User: How does this starting nanobody sit on its target, an HTH marR-type domain-containing protein?

Nanobody: QVQLQESGGGLVQPGGSLTLSCAASGYTSGINSMGWFRQAPGKENEGVAAIWVRSGSTTYADSVKGRFTISRDNAKDTVYLRMNSLKPEDTAIYYCASGVRLGGGSSTEMYWGQGTQVTVSS

Target: MSGSESGWTDGLSPSAKLVVKVLEYRGSLTQKEIIEQSRLSGRTVRNALEQLQRAGTVEKGICIEDARQNRYKLTPPVADRIAGGD

This is the structural model for those sequences.
Amino acid sequence: MSGSESGWTDGLSPSAKLVVKVLEYRGSLTQKEIIEQSRLSGRTVRNALEQLQRAGTVEKGICIEDARQNRYKLTPPVADRIAGGD
Amino acid sequence: QVQLQESGGGLVQPGGSLTLSCAASGYTSGINSMGWFRQAPGKENEGVAAIWVRSGSTTYADSVKGRFTISRDNAKDTVYLRMNSLKPEDTAIYYCASGVRLGGGSSTEMYWGQGTQVTVSS
Repeated sequence: MSGSESGWTDGLSPSAKLVVKVLEYRGSLTQKEIIEQSRLSGRTVRNALEQLQRAGTVEKGICIEDARQNRYKLTPPVADRIAGGD
Repeated sequence: QVQLQESGGGLVQPGGSLTLSCAASGYTSGINSMGWFRQAPGKENEGVAAIWVRSGSTTYADSVKGRFTISRDNAKDTVYLRMNSLKPEDTAIYYCASGVRLGGGSSTEMYWGQGTQVTVSS
């Protein structure tokens, strides 16, 4: 099966998958907001975000509300694939 | 050495338009995002707009939505801020900012230009 689900979920930790779900539901969030919504530890969220960025699943951007923070969101191809289901 | 070079500032009447540009160079890792911040005399630094390099997605401060447009030249690491319907409240020094990935994980470092003055006055 070479479908979209297999391509973006392979090798992701359970916590990384949870972060994907949180971003899918909420759209764009800061790390603090991801910690709050996922109820994971700060270290676990940082590690998950690193994994997801390396996999091309999540992208990081400037937070215009606070330049010391970053905002994170699913990349468009991943967001499109996830939008139809769980 | 990461370098950000702003241009395009100036004096303009209310209702007028300006386009700012910012060219990034000197980075060894990828740029994640670019954006604009501004600081008016006696006020705190305020985010204006940002663009996400991979997706092209944009964000804007509420005070500029519908009037300002951020865009990026995909062939170069140059970002633009087209500012329409300018108001005296838009008077500020505008700073280009860039988030650049650091080695060793998900850390990024924010780099800033020297600023370009925009003055909106009758």

Model: It lies along the target's Glu59–Ile62 strand. Binder Ser33, Phe37, Ala50 and Met110 surround target Ile62, while binder Trp52 covers target Glu59–Gly61 and Arg71–Lys73. Numbering is sequential along each chain, without an antibody scheme. All structures and binding effects here are computed, not measured.

User: Does the binder change p.Trp52Ser hurt or help?

Model: It hurts predicted binding. Serine in CDR2 hydrogen-bonds to target Glu59, which apparently cannot replace the ring's broad coverage.

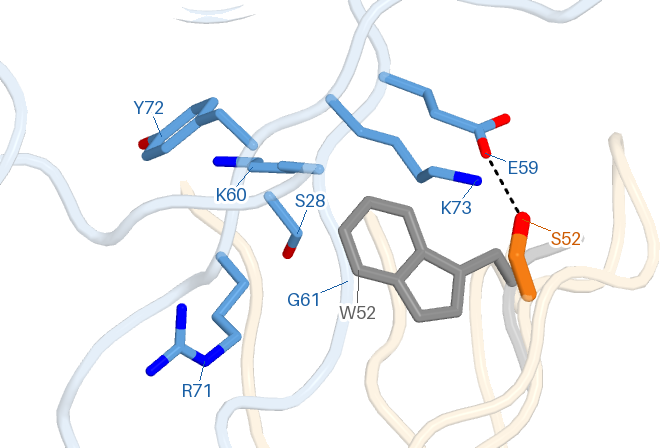
p.Trp52Ser, old side chain gray and new orange, with target residues including Glu59 and Lys73 in blue. Each close-up shows one of several predicted models, with close polar atoms joined by dashes; the description keeps to bonds found in a majority of the models.

User: How is binding affected by p.Arg101Asn?

Model: Hardly at all, as modelled. This CDR3 arginine has no stable target contact, and asparagine only grazes target Lys60. Contacts shift elsewhere without net benefit.

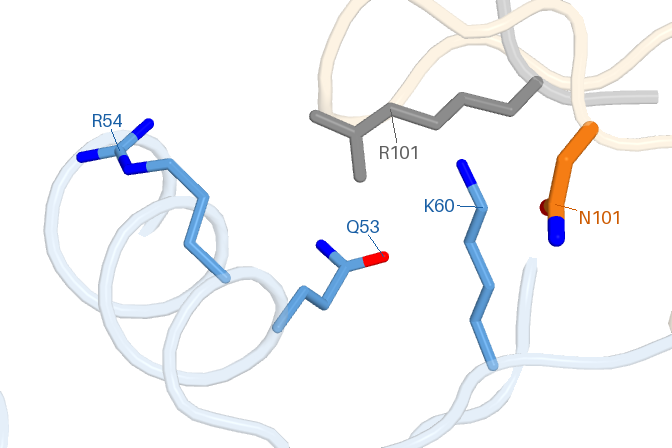
p.Arg101Asn with target Gln53, Arg54 and Lys60.

User: What does p.Ala50Tyr do to predicted affinity?

Model: Predicted affinity falls sharply. Alanine in CDR2 fits against target Ile62, whereas tyrosine yields no reliable pose, probably because its ring lacks room.

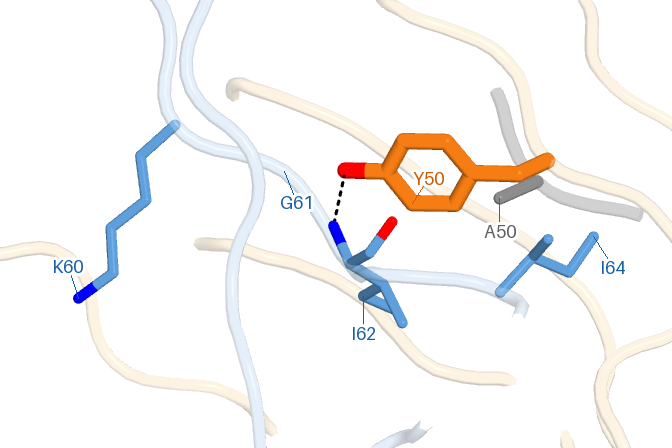
p.Ala50Tyr with target Ile62 and Ile64.

User: Give me a call on p.Ser106Asp: keep, cut, or indifferent?

Model: Indifferent; computed binding is flat, so the parent sequence stays. This CDR3 residue trades contact with target Gln53 for a light touch on target Lys60.

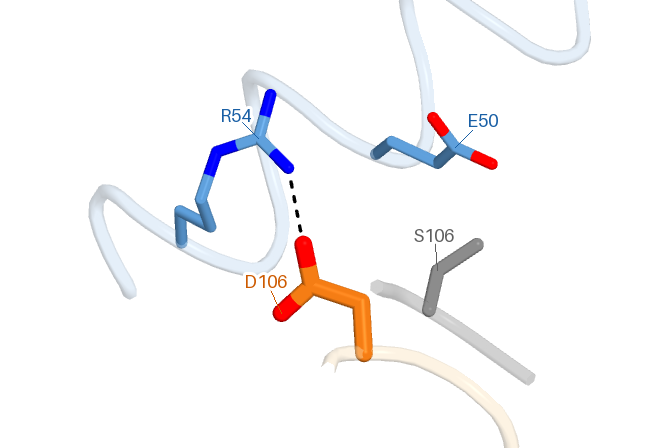
p.Ser106Asp with target Glu50 and Arg54, the old binder overlaid on the new pose.

User: Is p.Trp52Tyr affinity-enhancing, affinity-reducing, or neutral?

Model: Affinity-enhancing, by prediction, and it enters the parent sequence. Tyrosine still covers target Glu59–Gly61 and Lys73 but no longer rests on target Arg71 or Tyr72. Binder Ser57 gains packing against target Lys73, so the smaller ring may let CDR2 settle better.

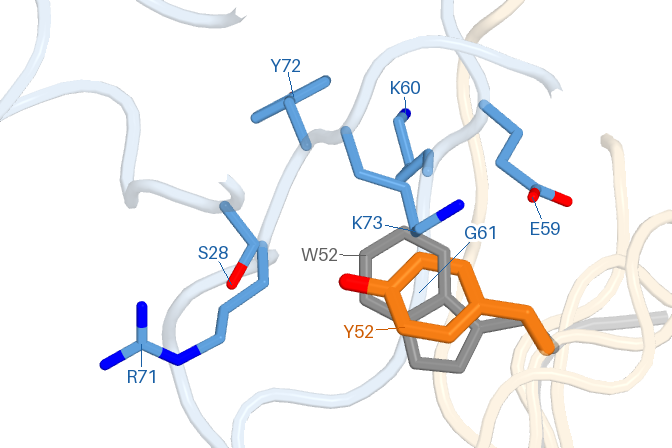
p.Trp52Tyr with target Glu59–Gly61 and Arg71–Lys73.

User: Does p.Ser106Thr hurt or help?

Model: It helps modelled binding and is carried forward with Tyr52. Threonine keeps the contact with target Gln53 and the backbone hydrogen bond to target Lys60, while packing replaces a hydrogen bond to target Glu50. Its extra methyl may suit the helix surface.

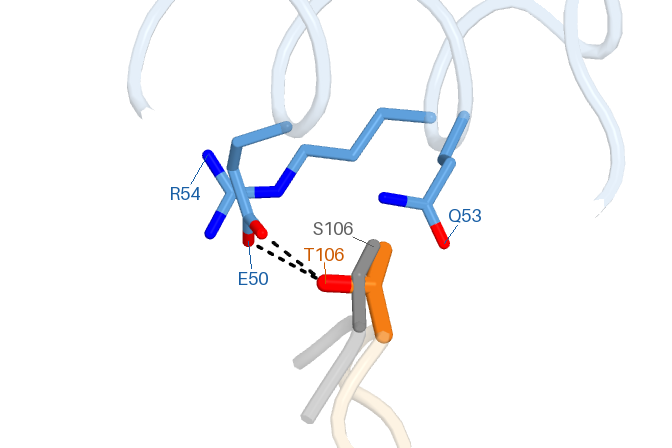
p.Ser106Thr with target Glu50, Gln53 and Arg54.

User: How is binding affected by p.Tyr52Lys?

Model: Very negatively, in the prediction, with no dependable pose. The ring covering target Glu59–Gly61 is gone, and the new positive charge may be repelled by target Lys60 and Lys73.

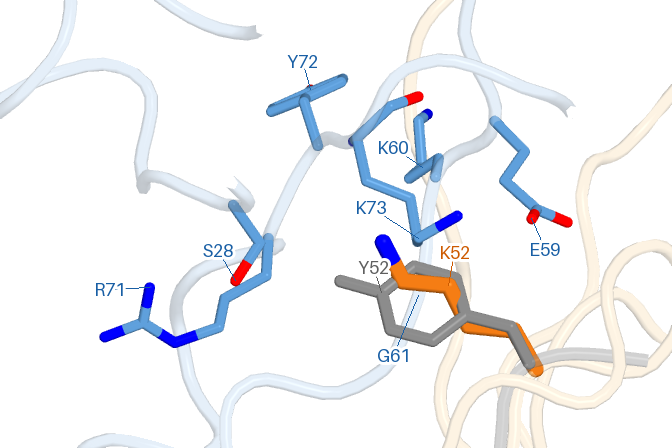
p.Tyr52Lys overlaid on the earlier design's pose, with target Glu59, Lys60 and Lys73.

User: Describe predicted affinity after p.Gly35Ser.

Model: Predicted affinity falls. Glycine in CDR1 only skims target Ile62. Serine presses against it, but binder Ala50 loses that same contact and binder Thr108 loses its hydrogen bond to target Lys60, suggesting crowding.

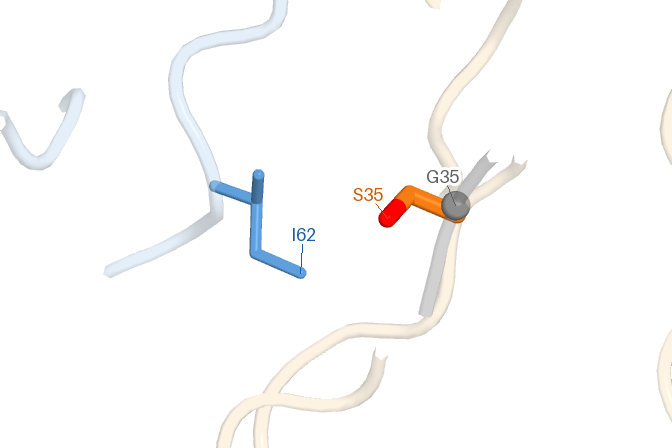
p.Gly35Ser with target Ile62.

User: Keep, cut, or indifferent on p.Tyr52Asn?

Model: Cut; predicted binding worsens. Asparagine touches and hydrogen-bonds to target Glu59 but gives up the ring's other contacts. Binder Ser33 also lets go of target Gly61 and Ile62, so the ring may steady its neighbours in this parent sequence.

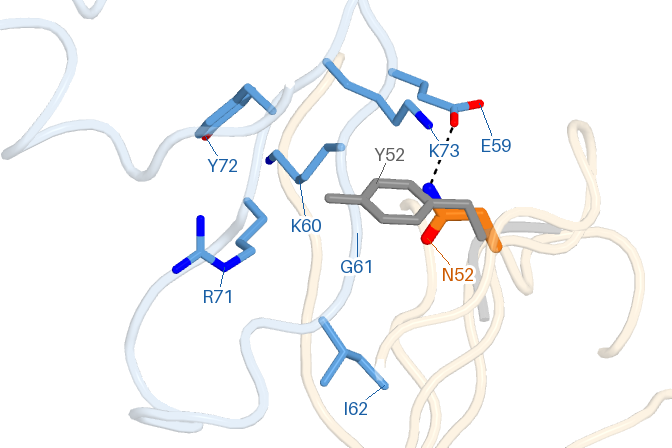
p.Tyr52Asn with target Glu59–Ile62 and Lys73.

User: How would you classify p.Gly99Leu?

Model: Affinity-enhancing, as computed, and it joins Tyr52 and Thr106 in the parent sequence. Glycine in CDR3 scarcely reaches target Ile62. Leucine lies against target Lys60 and Gly61, plausibly filling space over the strand, and binder Arg54 gains packing against target Glu59.

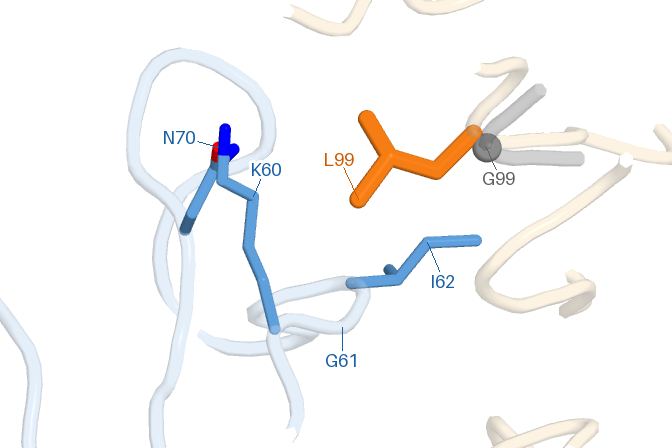
p.Gly99Leu with target Lys60, Gly61 and Ile62.

User: Does p.Ser33Thr hurt or help?

Model: It hurts predicted binding. Threonine preserves this CDR1 position's contacts with target Gly61 and Ile62, but binder Tyr52 loses target Lys60 and binder Arg54 loses target Glu59. The added methyl may nudge CDR2 aside.

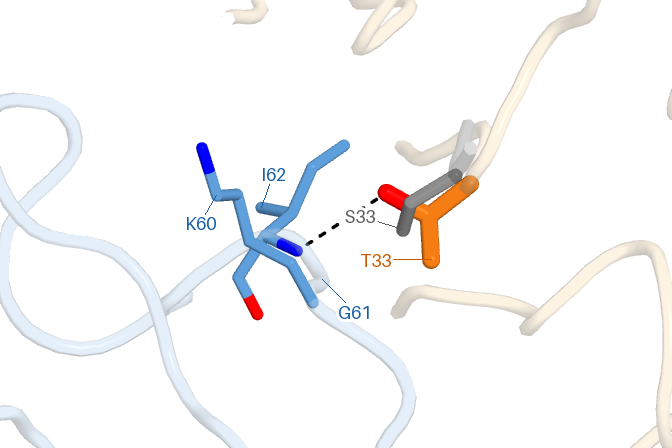
p.Ser33Thr with target Lys60, Gly61 and Ile62.

User: How is binding affected by p.Ser33Tyr?

Model: Very negatively, as modelled, and no trustworthy pose emerges. Serine sits close enough to hydrogen-bond to target Ile62's backbone, in a space probably too tight for a ring.

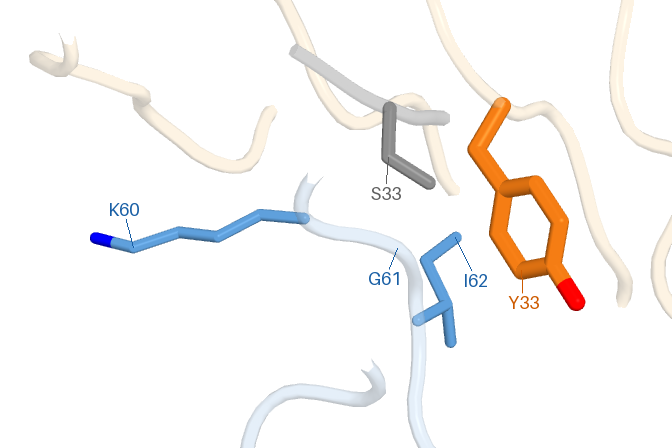
p.Ser33Tyr with target Lys60, Gly61 and Ile62.

User: What happens to predicted affinity with p.Met110Ile?

Model: Predicted affinity holds steady. Methionine in CDR3 nestles against target Ile62 and Ala67, while isoleucine merely brushes them, so close packing here seems dispensable.

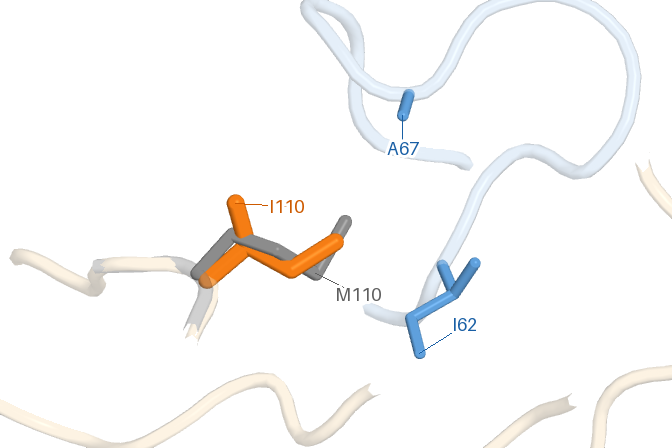
p.Met110Ile with target Ile62 and Ala67.

User: Your call on p.Thr108Ala?

Model: Indifferent; computed binding is flat. Threonine in CDR3 leans on and hydrogen-bonds to target Lys60, which alanine hardly reaches. Other contacts vanish too, so the contacts do not explain this tolerance.

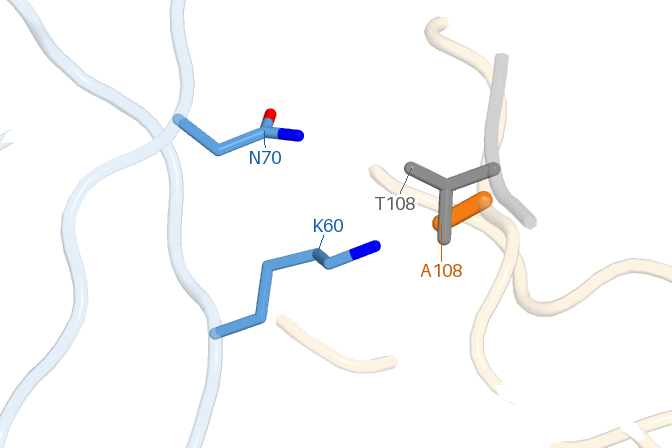
p.Thr108Ala with target Lys60 and Asn70.

User: Classify p.Tyr52Asn on the current parent sequence.

Model: Neutral, by prediction, so Tyr52 stays. Asparagine again trades the ring's coverage for contact with target Glu59 alone, but binder Ser33 now keeps its hold. Binder Leu99, the only sequence difference from the earlier trial, may make the ring less necessary.

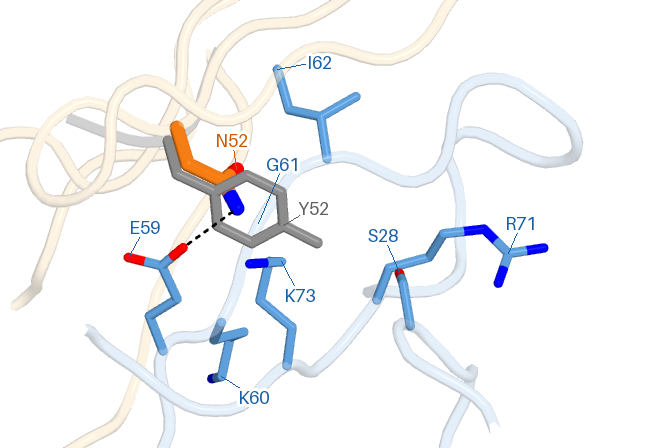
p.Tyr52Asn with target Glu59–Ile62, Arg71 and Lys73.

User: Does p.Ser107Leu hurt or help?

Model: Neither, as modelled. Both side chains at this CDR3 position only graze target Lys60, so leucine apparently finds little to bury itself against.

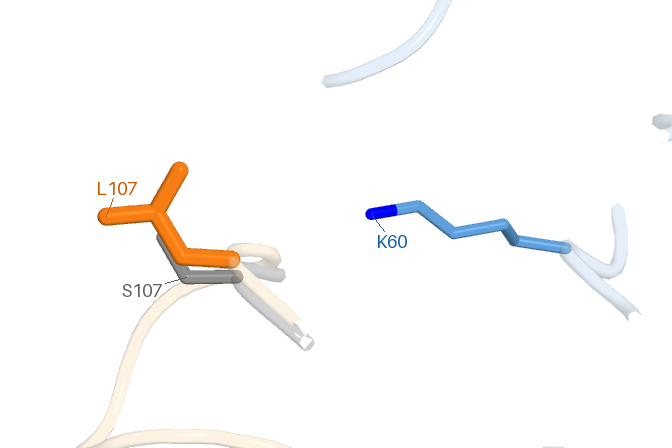
p.Ser107Leu with target Lys60.

User: How is binding affected by p.Asn32Gln?

Model: Predicted binding isn't, really. The longer CDR1 amide loses asparagine's hydrogen bond to target Lys60's backbone and keeps only faint contact, suggesting that bond contributes little.

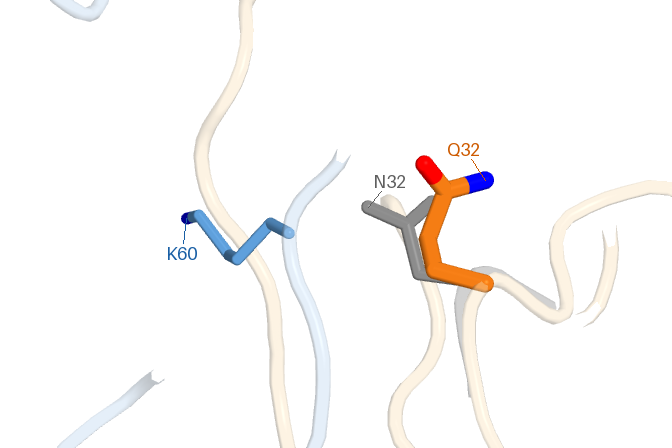
p.Asn32Gln with target Lys60.

User: Describe predicted affinity after p.Val53Met.

Model: Predicted affinity holds steady. Valine in CDR2 makes only glancing contact with target Glu59, as does the longer methionine.

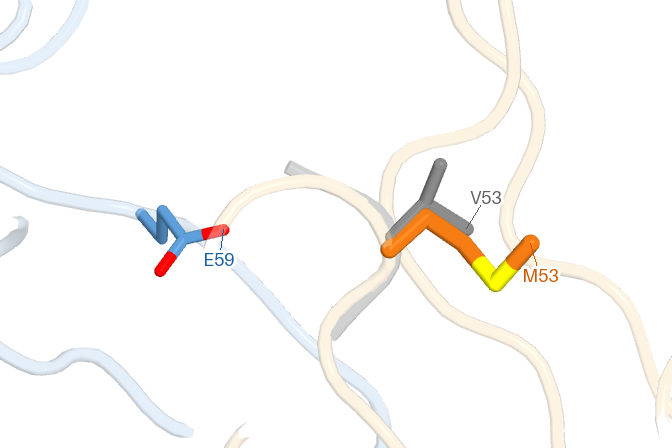
p.Val53Met with target Glu59.

User: Keep, cut, or indifferent on p.Arg54Asn?

Model: Indifferent; modelled binding is flat. This binder residue stops packing against target Glu59 but retains its backbone hydrogen bond there, which needs no particular side chain.

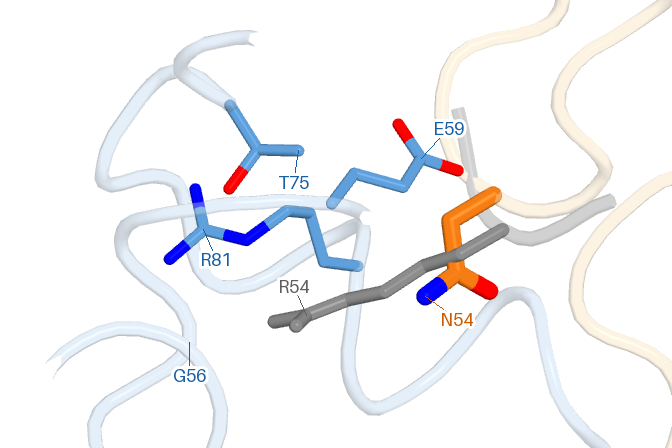
p.Arg54Asn with target Glu59, Thr75 and Arg81.

User: Which design is best overall?

Model: The one carrying p.Trp52Tyr + p.Gly99Leu + p.Ser106Thr. Its predicted binding is far better than the start's, and its interface is confidently modelled.

Final sequence: QVQLQESGGGLVQPGGSLTLSCAASGYTSGINSMGWFRQAPGKENEGVAAIYVRSGSTTYADSVKGRFTISRDNAKDTVYLRMNSLKPEDTAIYYCASLVRLGGGTSTEMYWGQGTQVTVSS

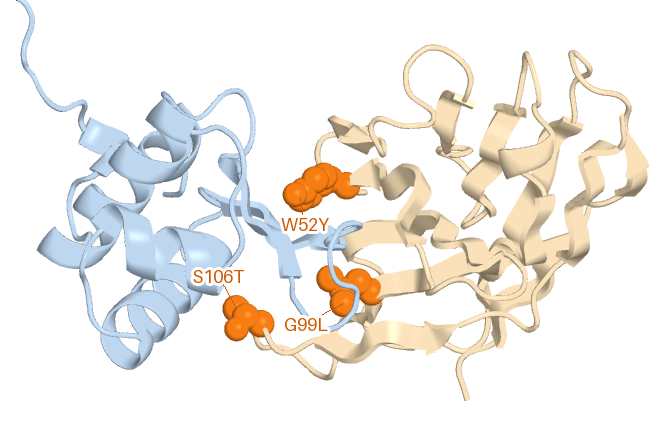
The whole final complex, target pale blue and binder pale orange, with side chains that differ from the start as orange spheres.

User: What does this target want from a binder?

Model: The predictions favor close coverage of the target's Glu59–Ile62 strand: tyrosine at binder position 52 and leucine at 99, with threonine at 106 reaching the target helix at Gln53. Binder framework residues Phe37, Gly47 and Trp112 meet the target loop around Ile64 and Ala67, though no trial tests them.

Around target Ile62, the predictions favor keeping binder Ser33, Gly35 and Ala50 small. Even modest additions at 33 or 35 reduce computed binding, and tyrosine at 33 or 50 reduces it greatly. They also disfavor serine and especially lysine at binder position 52, where asparagine is tolerated only with Leu99 present. The changes tried at binder positions 32, 53, 54, 101, 107, 108 and 110 leave predicted affinity about the same.